# Designing a minibinder against an Ilumatobacter nuclear transport factor 2 family protein

Target sequence: MSDPAIEVALAYLRALGGDDPDAVADLVSVDFRNEHHAELGSGCVGQDEYRRRLPGFFATFPNRRYEVTETAVGALVGPHADGSERVEVIVRYRFGADADDVRIDIPGVMWISVEHGAVVRRLDTWDSLTYLRQTGQDPTA

Starting binder sequence: MIKKKYTKKEAKKIIRLFAMHFGGFADDDLRYDEKTKELILPNEDPKFKKLFEFADKLIELQRKR

Folding the sequences together gives this model.
Amino acid sequence: MSDPAIEVALAYLRALGGDDPDAVADLVSVDFRNEHHAELGSGCVGQDEYRRRLPGFFATFPNRRYEVTETAVGALVGPHADGSERVEVIVRYRFGADADDVRIDIPGVMWISVEHGAVVRRLDTWDSLTYLRQTGQDPTA
Amino acid sequence: MIKKKYTKKEAKKIIRLFAMHFGGFADDDLRYDEKTKELILPNEDPKFKKLFEFADKLIELQRKR
Repeated sequence: MSDPAIEVALAYLRALGGDDPDAVADLVSVDFRNEHHAELGSGCVGQDEYRRRLPGFFATFPNRRYEVTETAVGALVGPHADGSERVEVIVRYRFGADADDVRIDIPGVMWISVEHGAVVRRLDTWDSLTYLRQTGQDPTA
Repeated sequence: MIKKKYTKKEAKKIIRLFAMHFGGFADDDLRYDEKTKELILPNEDPKFKKLFEFADKLIELQRKR
């Protein structure tokens, strides 16, 4: 099934795994919201702030990959629905990257909102303990 | 106030936590000064300070290994 919003979300993840941070920033809207569902996480608001931050992510993980395992598409309902043409894309993925002498492999879920061909919001959810265990930094060990 | 020093390897672990949990950063948010061996955190957002404190605790646990 070929859904235009799914294609935008996949292009966004492909760009995140690529070598050009501006290619990522060019896919989001001017008022883009980057959200992380984690106690220690922090997102940002705005294409400009996101573009400013992306080089640090790329430099830290130069050999990164997003493997998409499943996608779903839908529409927002509930108190924040505003009747827009926004399409909600859910992506299950595995994030692969080098961290010193190990290769991490972190499963996650992104909720990506697409409107007029741009990513207007991304909520990223993954388990910090999985990362800490794989990198040998698990405080509970 | 005495600023803590980190090896380059330790600083990379801290910086990587920021890349993972914040989705990125700019040099003027967080950087490692190789001359002084210090992490410089000019961004005063409390979330940056909170993650840095957690990251430092992880380094201390590894130092005690």

All structures and binding outcomes here are computed, and none has been measured.

## Candidate 1

Does binding rise after the binder replacements L17→F, A19→G, F25→L and K50→Y?

Prediction: No, it falls sharply, and the starting design remains the baseline. G19 and L25 only graze the target around F57, and the backbone hydrogen bonds from position 25 to target R53 and G56 disappear. Y50 loses the salt bridge to target E39, while F17 shifts from target Y131 to L132. No single replacement can be blamed.

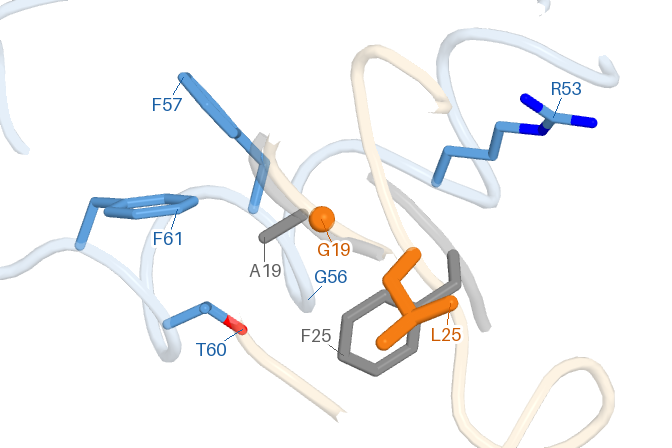
Binder F25→L and A19→G near target R53, G56, F57, T60 and F61, with old side chains gray, new ones orange and target residues blue. Only one of the repeated predictions is pictured each time, with dashes for its possible hydrogen bonds; the text goes by what most predictions agree on, which may be fewer bonds.

## Candidate 2

Were the binder to carry H21→F, how would it fare against the baseline?

Prediction: Likely better, so F21 is carried forward. This first-helix position keeps its contacts with target L40 and W126 and its backbone hydrogen bond to S42. It trades a hydrogen bond to target S128 for packing against S128 and Y131. A nonpolar side chain probably suits this largely hydrophobic pocket better than histidine.

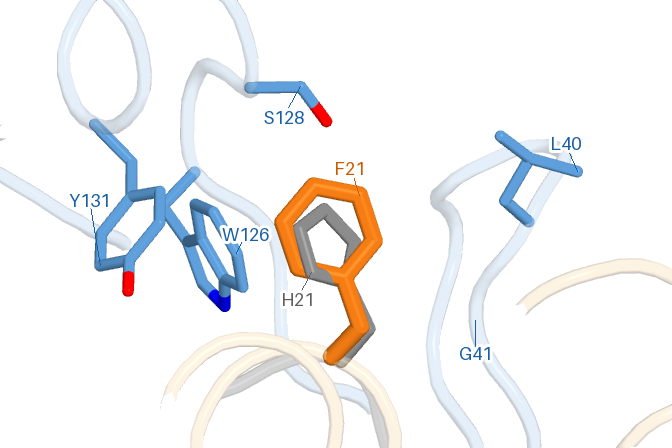
Binder H21→F beside target L40, W126, S128 and Y131.

## Candidate 3

If you tried R16→G in the binder's first helix, what would you anticipate for binding?

Prediction: An improvement, and G16 joins the baseline. Arginine's contacts with target T60 and F61 vanish, and the hydrogen bond to Y131 now comes from the backbone. Binder M20 gains contact with target I106, and binder K9 forms a salt bridge with D100. Removing a bulky side chain may let the helix settle more snugly.

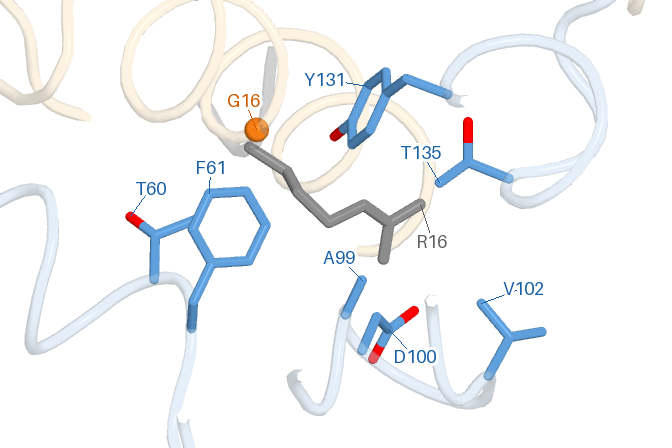
Binder R16→G near target T60, F61, D100 and Y131.

## Candidate 4

Do K13→Q, F21→L, F22→A and N43→D together compromise recognition of the target?

Prediction: Yes, recognition is compromised, and the baseline stands. L21 no longer reaches target S128, and A22 loses contact with G41 and S42. Q13 still touches target Q137, while D43 makes no lasting contact. Thinner packing may contribute, but the four effects cannot be separated.

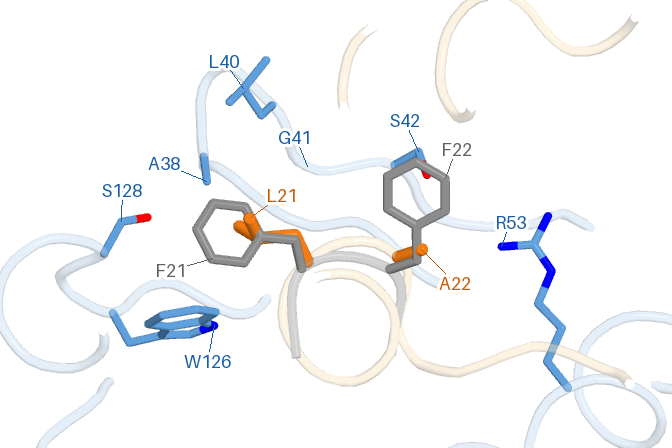
Binder F21→L and F22→A near target L40, G41, S42, W126 and S128.

## Candidate 5

Does binding rise after F25→Y in the binder's loop?

Prediction: No, it stays flat, and the baseline keeps F25. Tyrosine preserves the backbone hydrogen bonds to target R53 and G56 and adds a hydrogen bond to T60. That bond may only repay the cost of taking a hydroxyl away from water.

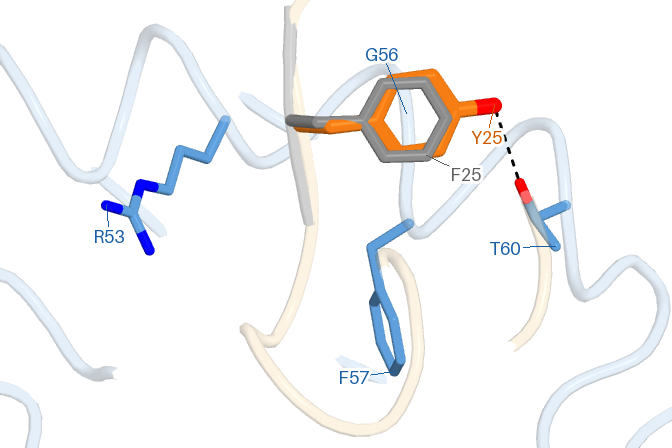
Binder F25→Y beside target R53, G56 and T60.

## Candidate 6

How would a binder carrying F21→W compare with the baseline?

Prediction: Likely on par, so F21 stays. The larger ring additionally reaches target G41, Y131 and L132. However, binder G16, M20 and F54 lose their links to target Y131, I106 and L132, respectively, so gains and losses may cancel.

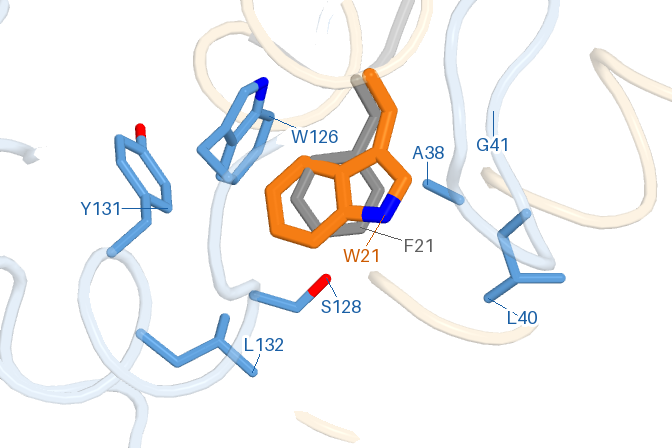
Binder F21→W among target L40, G41, W126, Y131 and L132.

## Candidate 7

What would you anticipate from K47→E in the binder's second helix?

Prediction: Essentially no change in binding, and the baseline is kept. Either side chain rests against the uncharged target S42, which suggests that charge matters little here.

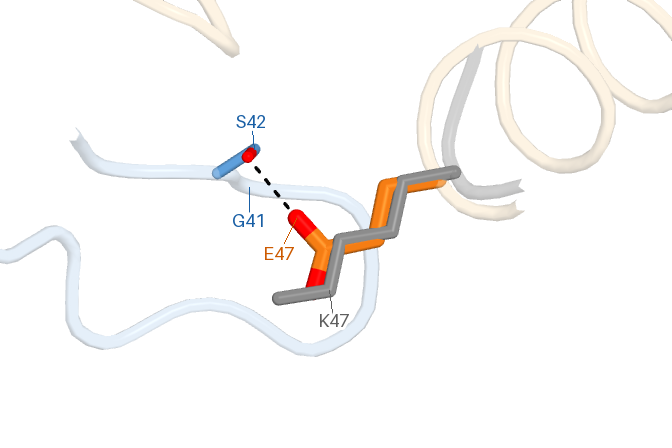
Binder K47→E beside target G41 and S42.

## Candidate 8

Does L17→I in the binder's first helix compromise recognition?

Prediction: No, recognition is unaffected, and L17 remains. Isoleucine touches target L132 instead of Y131, apparently exchanging one hydrophobic contact for a comparable one.

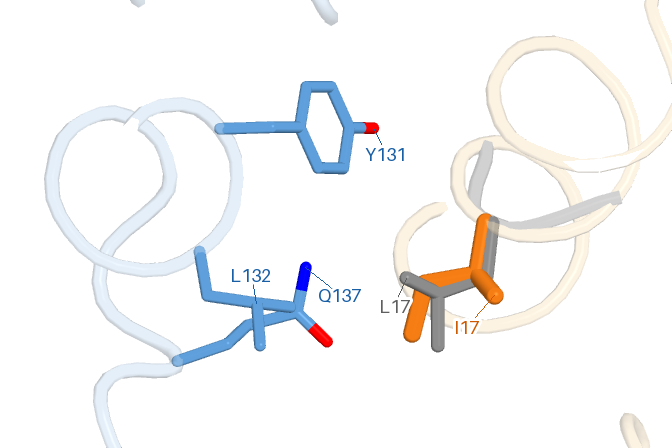
Binder L17→I near target Y131 and L132.

## Candidate 9

Does binding rise after K9→R, F22→M, G23→L and D29→N?

Prediction: No, it falls steeply, and the baseline stands. The binder cannot be placed reliably on the target, so its new contacts are unknown. In the baseline, binder K9 and D29 form salt bridges, F22 touches target G41 and S42, and G23 skims target H36, R53 and F57. Leucine might not fit where that glycine sits, but this replacement is not isolated.

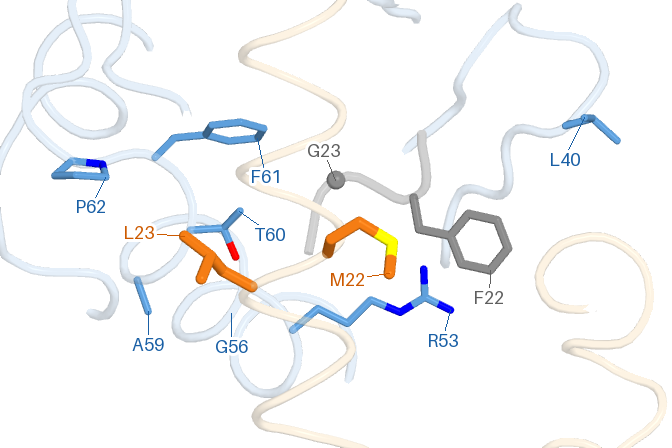
Binder G23→L and F22→M, laid onto the earlier design's pose, near target L40, R53, G56 and F61.

## Candidate 10

Were the binder's second helix to carry F54→E, how would the design fare?

Prediction: Likely level with the baseline, which keeps F54. Glutamate still touches target L40 but loses L132, while binder F21 gains target A38 and G41. Despite its hydrophobic neighbors, position 54 does not seem to need a ring.

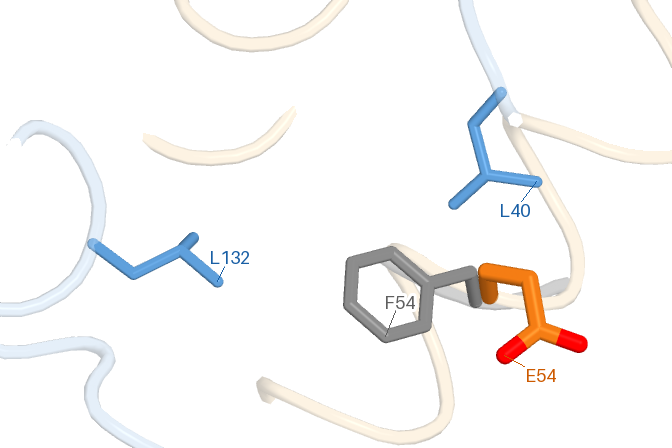
Binder F54→E beside target L40 and L132.

## Candidate 11

If you tried R65→A at the binder's C-terminus, what would you anticipate?

Prediction: Essentially no change in binding, so R65 stays. Alanine gives up a hydrogen bond to the backbone of target D138. Such a bond at a presumably mobile chain end may be worth little.

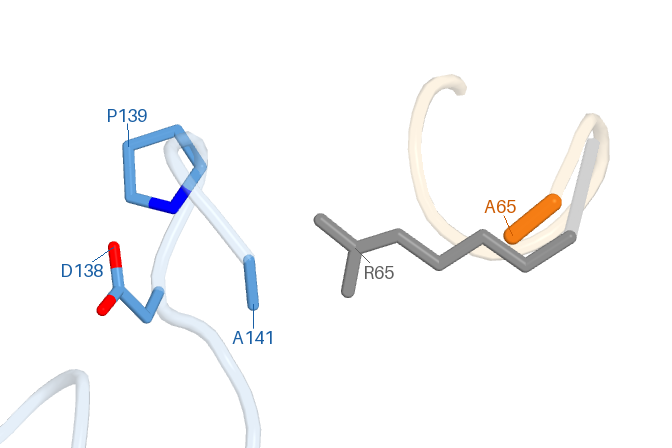
Binder R65→A near target D138, P139 and A141.

## Candidate 12

Does K13→R in the binder's first helix compromise recognition?

Prediction: No, recognition is unaffected, and K13 is retained. Arginine keeps the contact with target Q137 and adds a hydrogen bond to the T135 backbone. Binder M20 loses target I106, which may offset that gain.

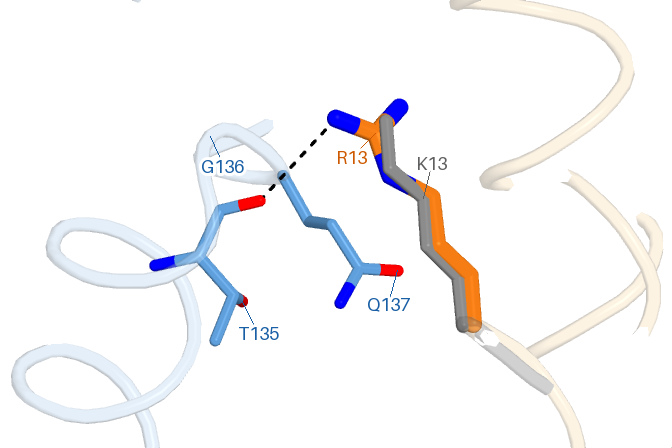
Binder K13→R beside target T135 and Q137.

## Candidate 13

Does binding rise after K9→R alone?

Prediction: No, it stays flat, and the baseline keeps K9. The salt bridges from this first-helix position to target D100 and D101 disappear, so they seem dispensable. This replacement by itself does not account for the decline in candidate 9.

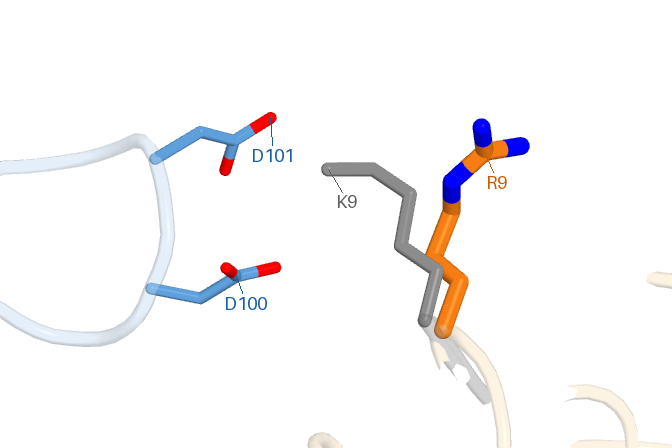
Binder K9→R near target D100 and D101.

## Candidate 14

How would a binder with F22→L in its first helix fare against the baseline?

Prediction: Likely on par, so F22 remains. Leucine loses target G41 but keeps the S42 contact and the backbone hydrogen bond to R53. Elsewhere, binder F48 gains target R53, while binder L51 and F54 lose target L40 and L132. A sizeable aliphatic side chain appears to be enough.

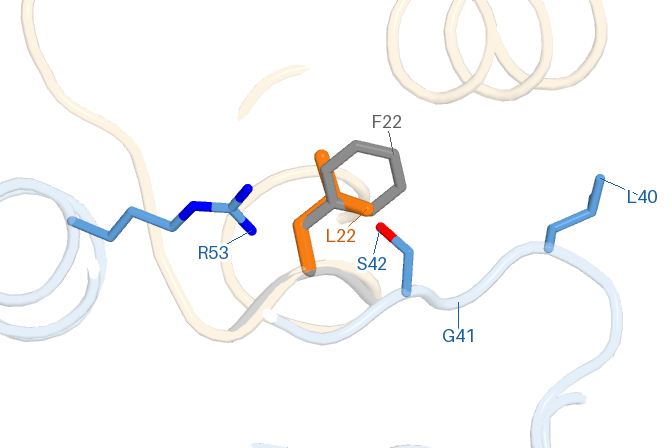
Binder F22→L near target G41, S42 and R53.

## Candidate 15

What would you anticipate from K50→M in the binder's second helix?

Prediction: Essentially no change in binding, and the baseline is kept. Both residues lie against target L40, probably because methionine can stand in for lysine's nonpolar stem.

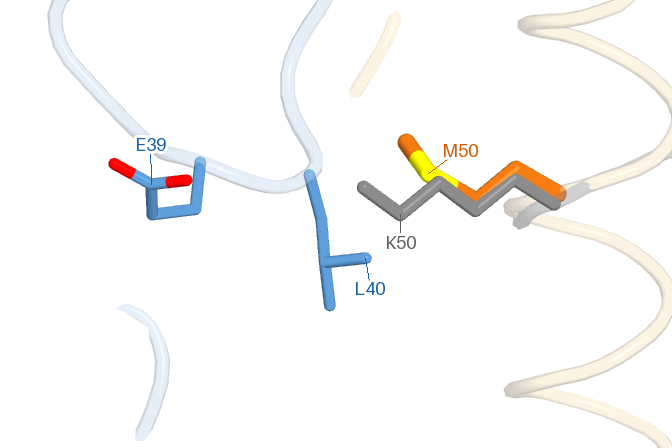
Binder K50→M beside target E39 and L40.

## Candidate 16

Does R65→K compromise recognition?

Prediction: No, recognition is unaffected, and R65 stays. Lysine retains the positive charge but, like alanine, loses the hydrogen bond to target D138. This again suggests that the binder's last residue contributes little.

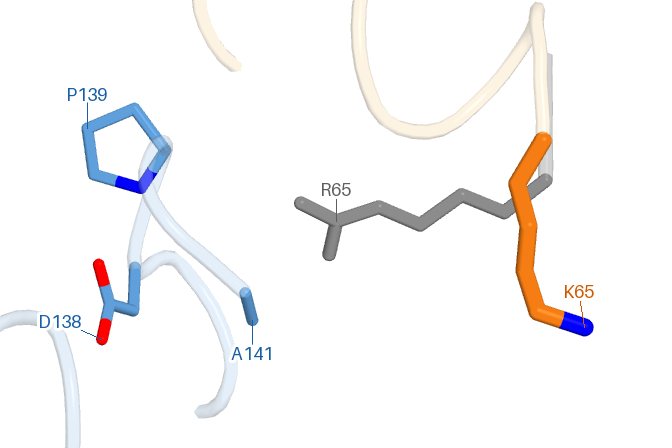
Binder R65→K near target D138 and P139.

## Candidate 17

Does binding rise after F21→M?

Prediction: No, it stays flat, and F21 is retained. Methionine keeps target W126 and the backbone bond to S42, loses L40 and S128, and adds a backbone hydrogen bond to H36. With phenylalanine, tryptophan and methionine all comparable, hydrophobic bulk seems to matter more than aromaticity.

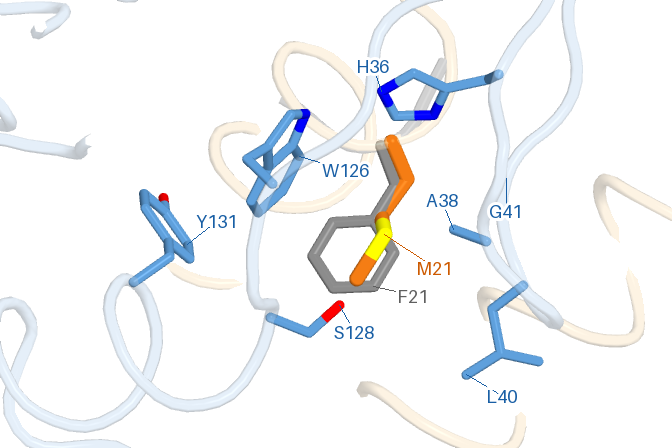
Binder F21→M among target H36, L40, W126 and S128.

## Candidate 18

Were the binder to carry F25→Y, A26→S, K47→E and K50→R, how would it fare?

Prediction: Likely better than the baseline, so all four are adopted. Y25, S26 and R50 add hydrogen bonds to target T60, R52 and the E39 backbone, respectively, while E47 still touches S42. The gain comes despite binder D29 now lying near the like-charged target E49. Y25 and E47 were each neutral alone, so S26, R50 or the combination may be responsible.

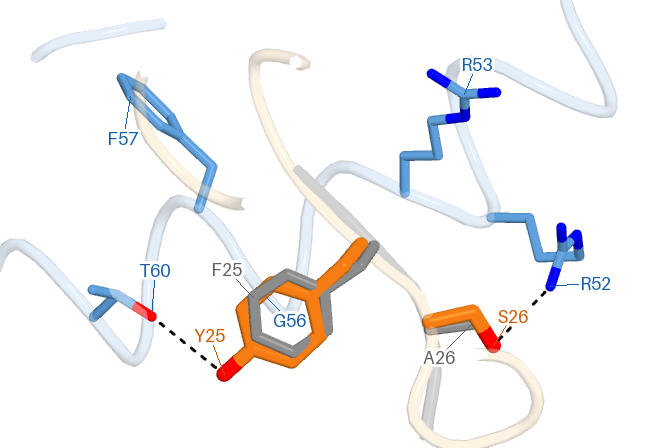
Binder F25→Y and A26→S near target R52, R53, G56 and T60.

## The best design

Candidate 18 is the best overall and is predicted to bind far better than the starting design. It carries R16→G, H21→F, F25→Y, A26→S, K47→E and K50→R.

Final sequence: MIKKKYTKKEAKKIIGLFAMFFGGYSDDDLRYDEKTKELILPNEDPEFKRLFEFADKLIELQRKR

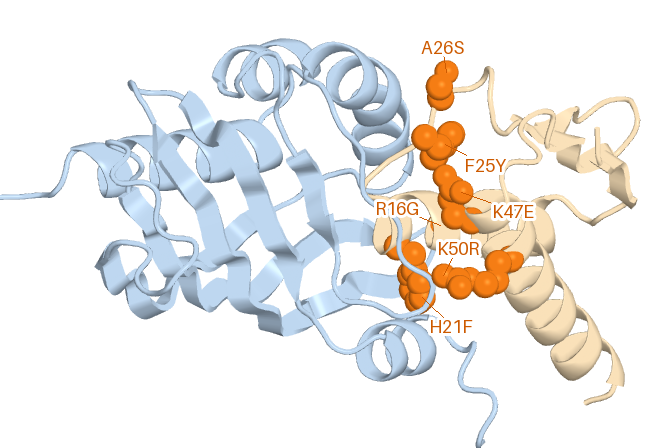
The whole final complex, with the target pale blue, the binder pale orange and side chains that differ from the start as orange spheres.

## What this target wants from a binder

The predictions favor a hydrophobic center on the binder's first helix. A19 meets target T60 and F61, and M20 lies among target F61, F95, I106, W126 and Y131. Position 21, beside target W126, favors a large nonpolar residue over histidine. Position 16 does better with glycine than arginine, while 17 accepts leucine or isoleucine and 22 accepts phenylalanine or leucine.

In the loop, the favored designs have an aromatic residue at 25, with backbone hydrogen bonds to target R53 and G56. The best also pairs S26 and D29 with target R52, and places R50 against target E39 and L40. Binder positions 9, 13, 47, 54 and 65 tolerate the single replacements tried, and an extra hydrogen bond alone does not ensure a predicted gain.

The combinations to avoid are those that shrink 19 and 25, shrink 21 and 22, or put leucine at 23. Each comes with other replacements, so these cautions apply to the sets rather than to any one residue.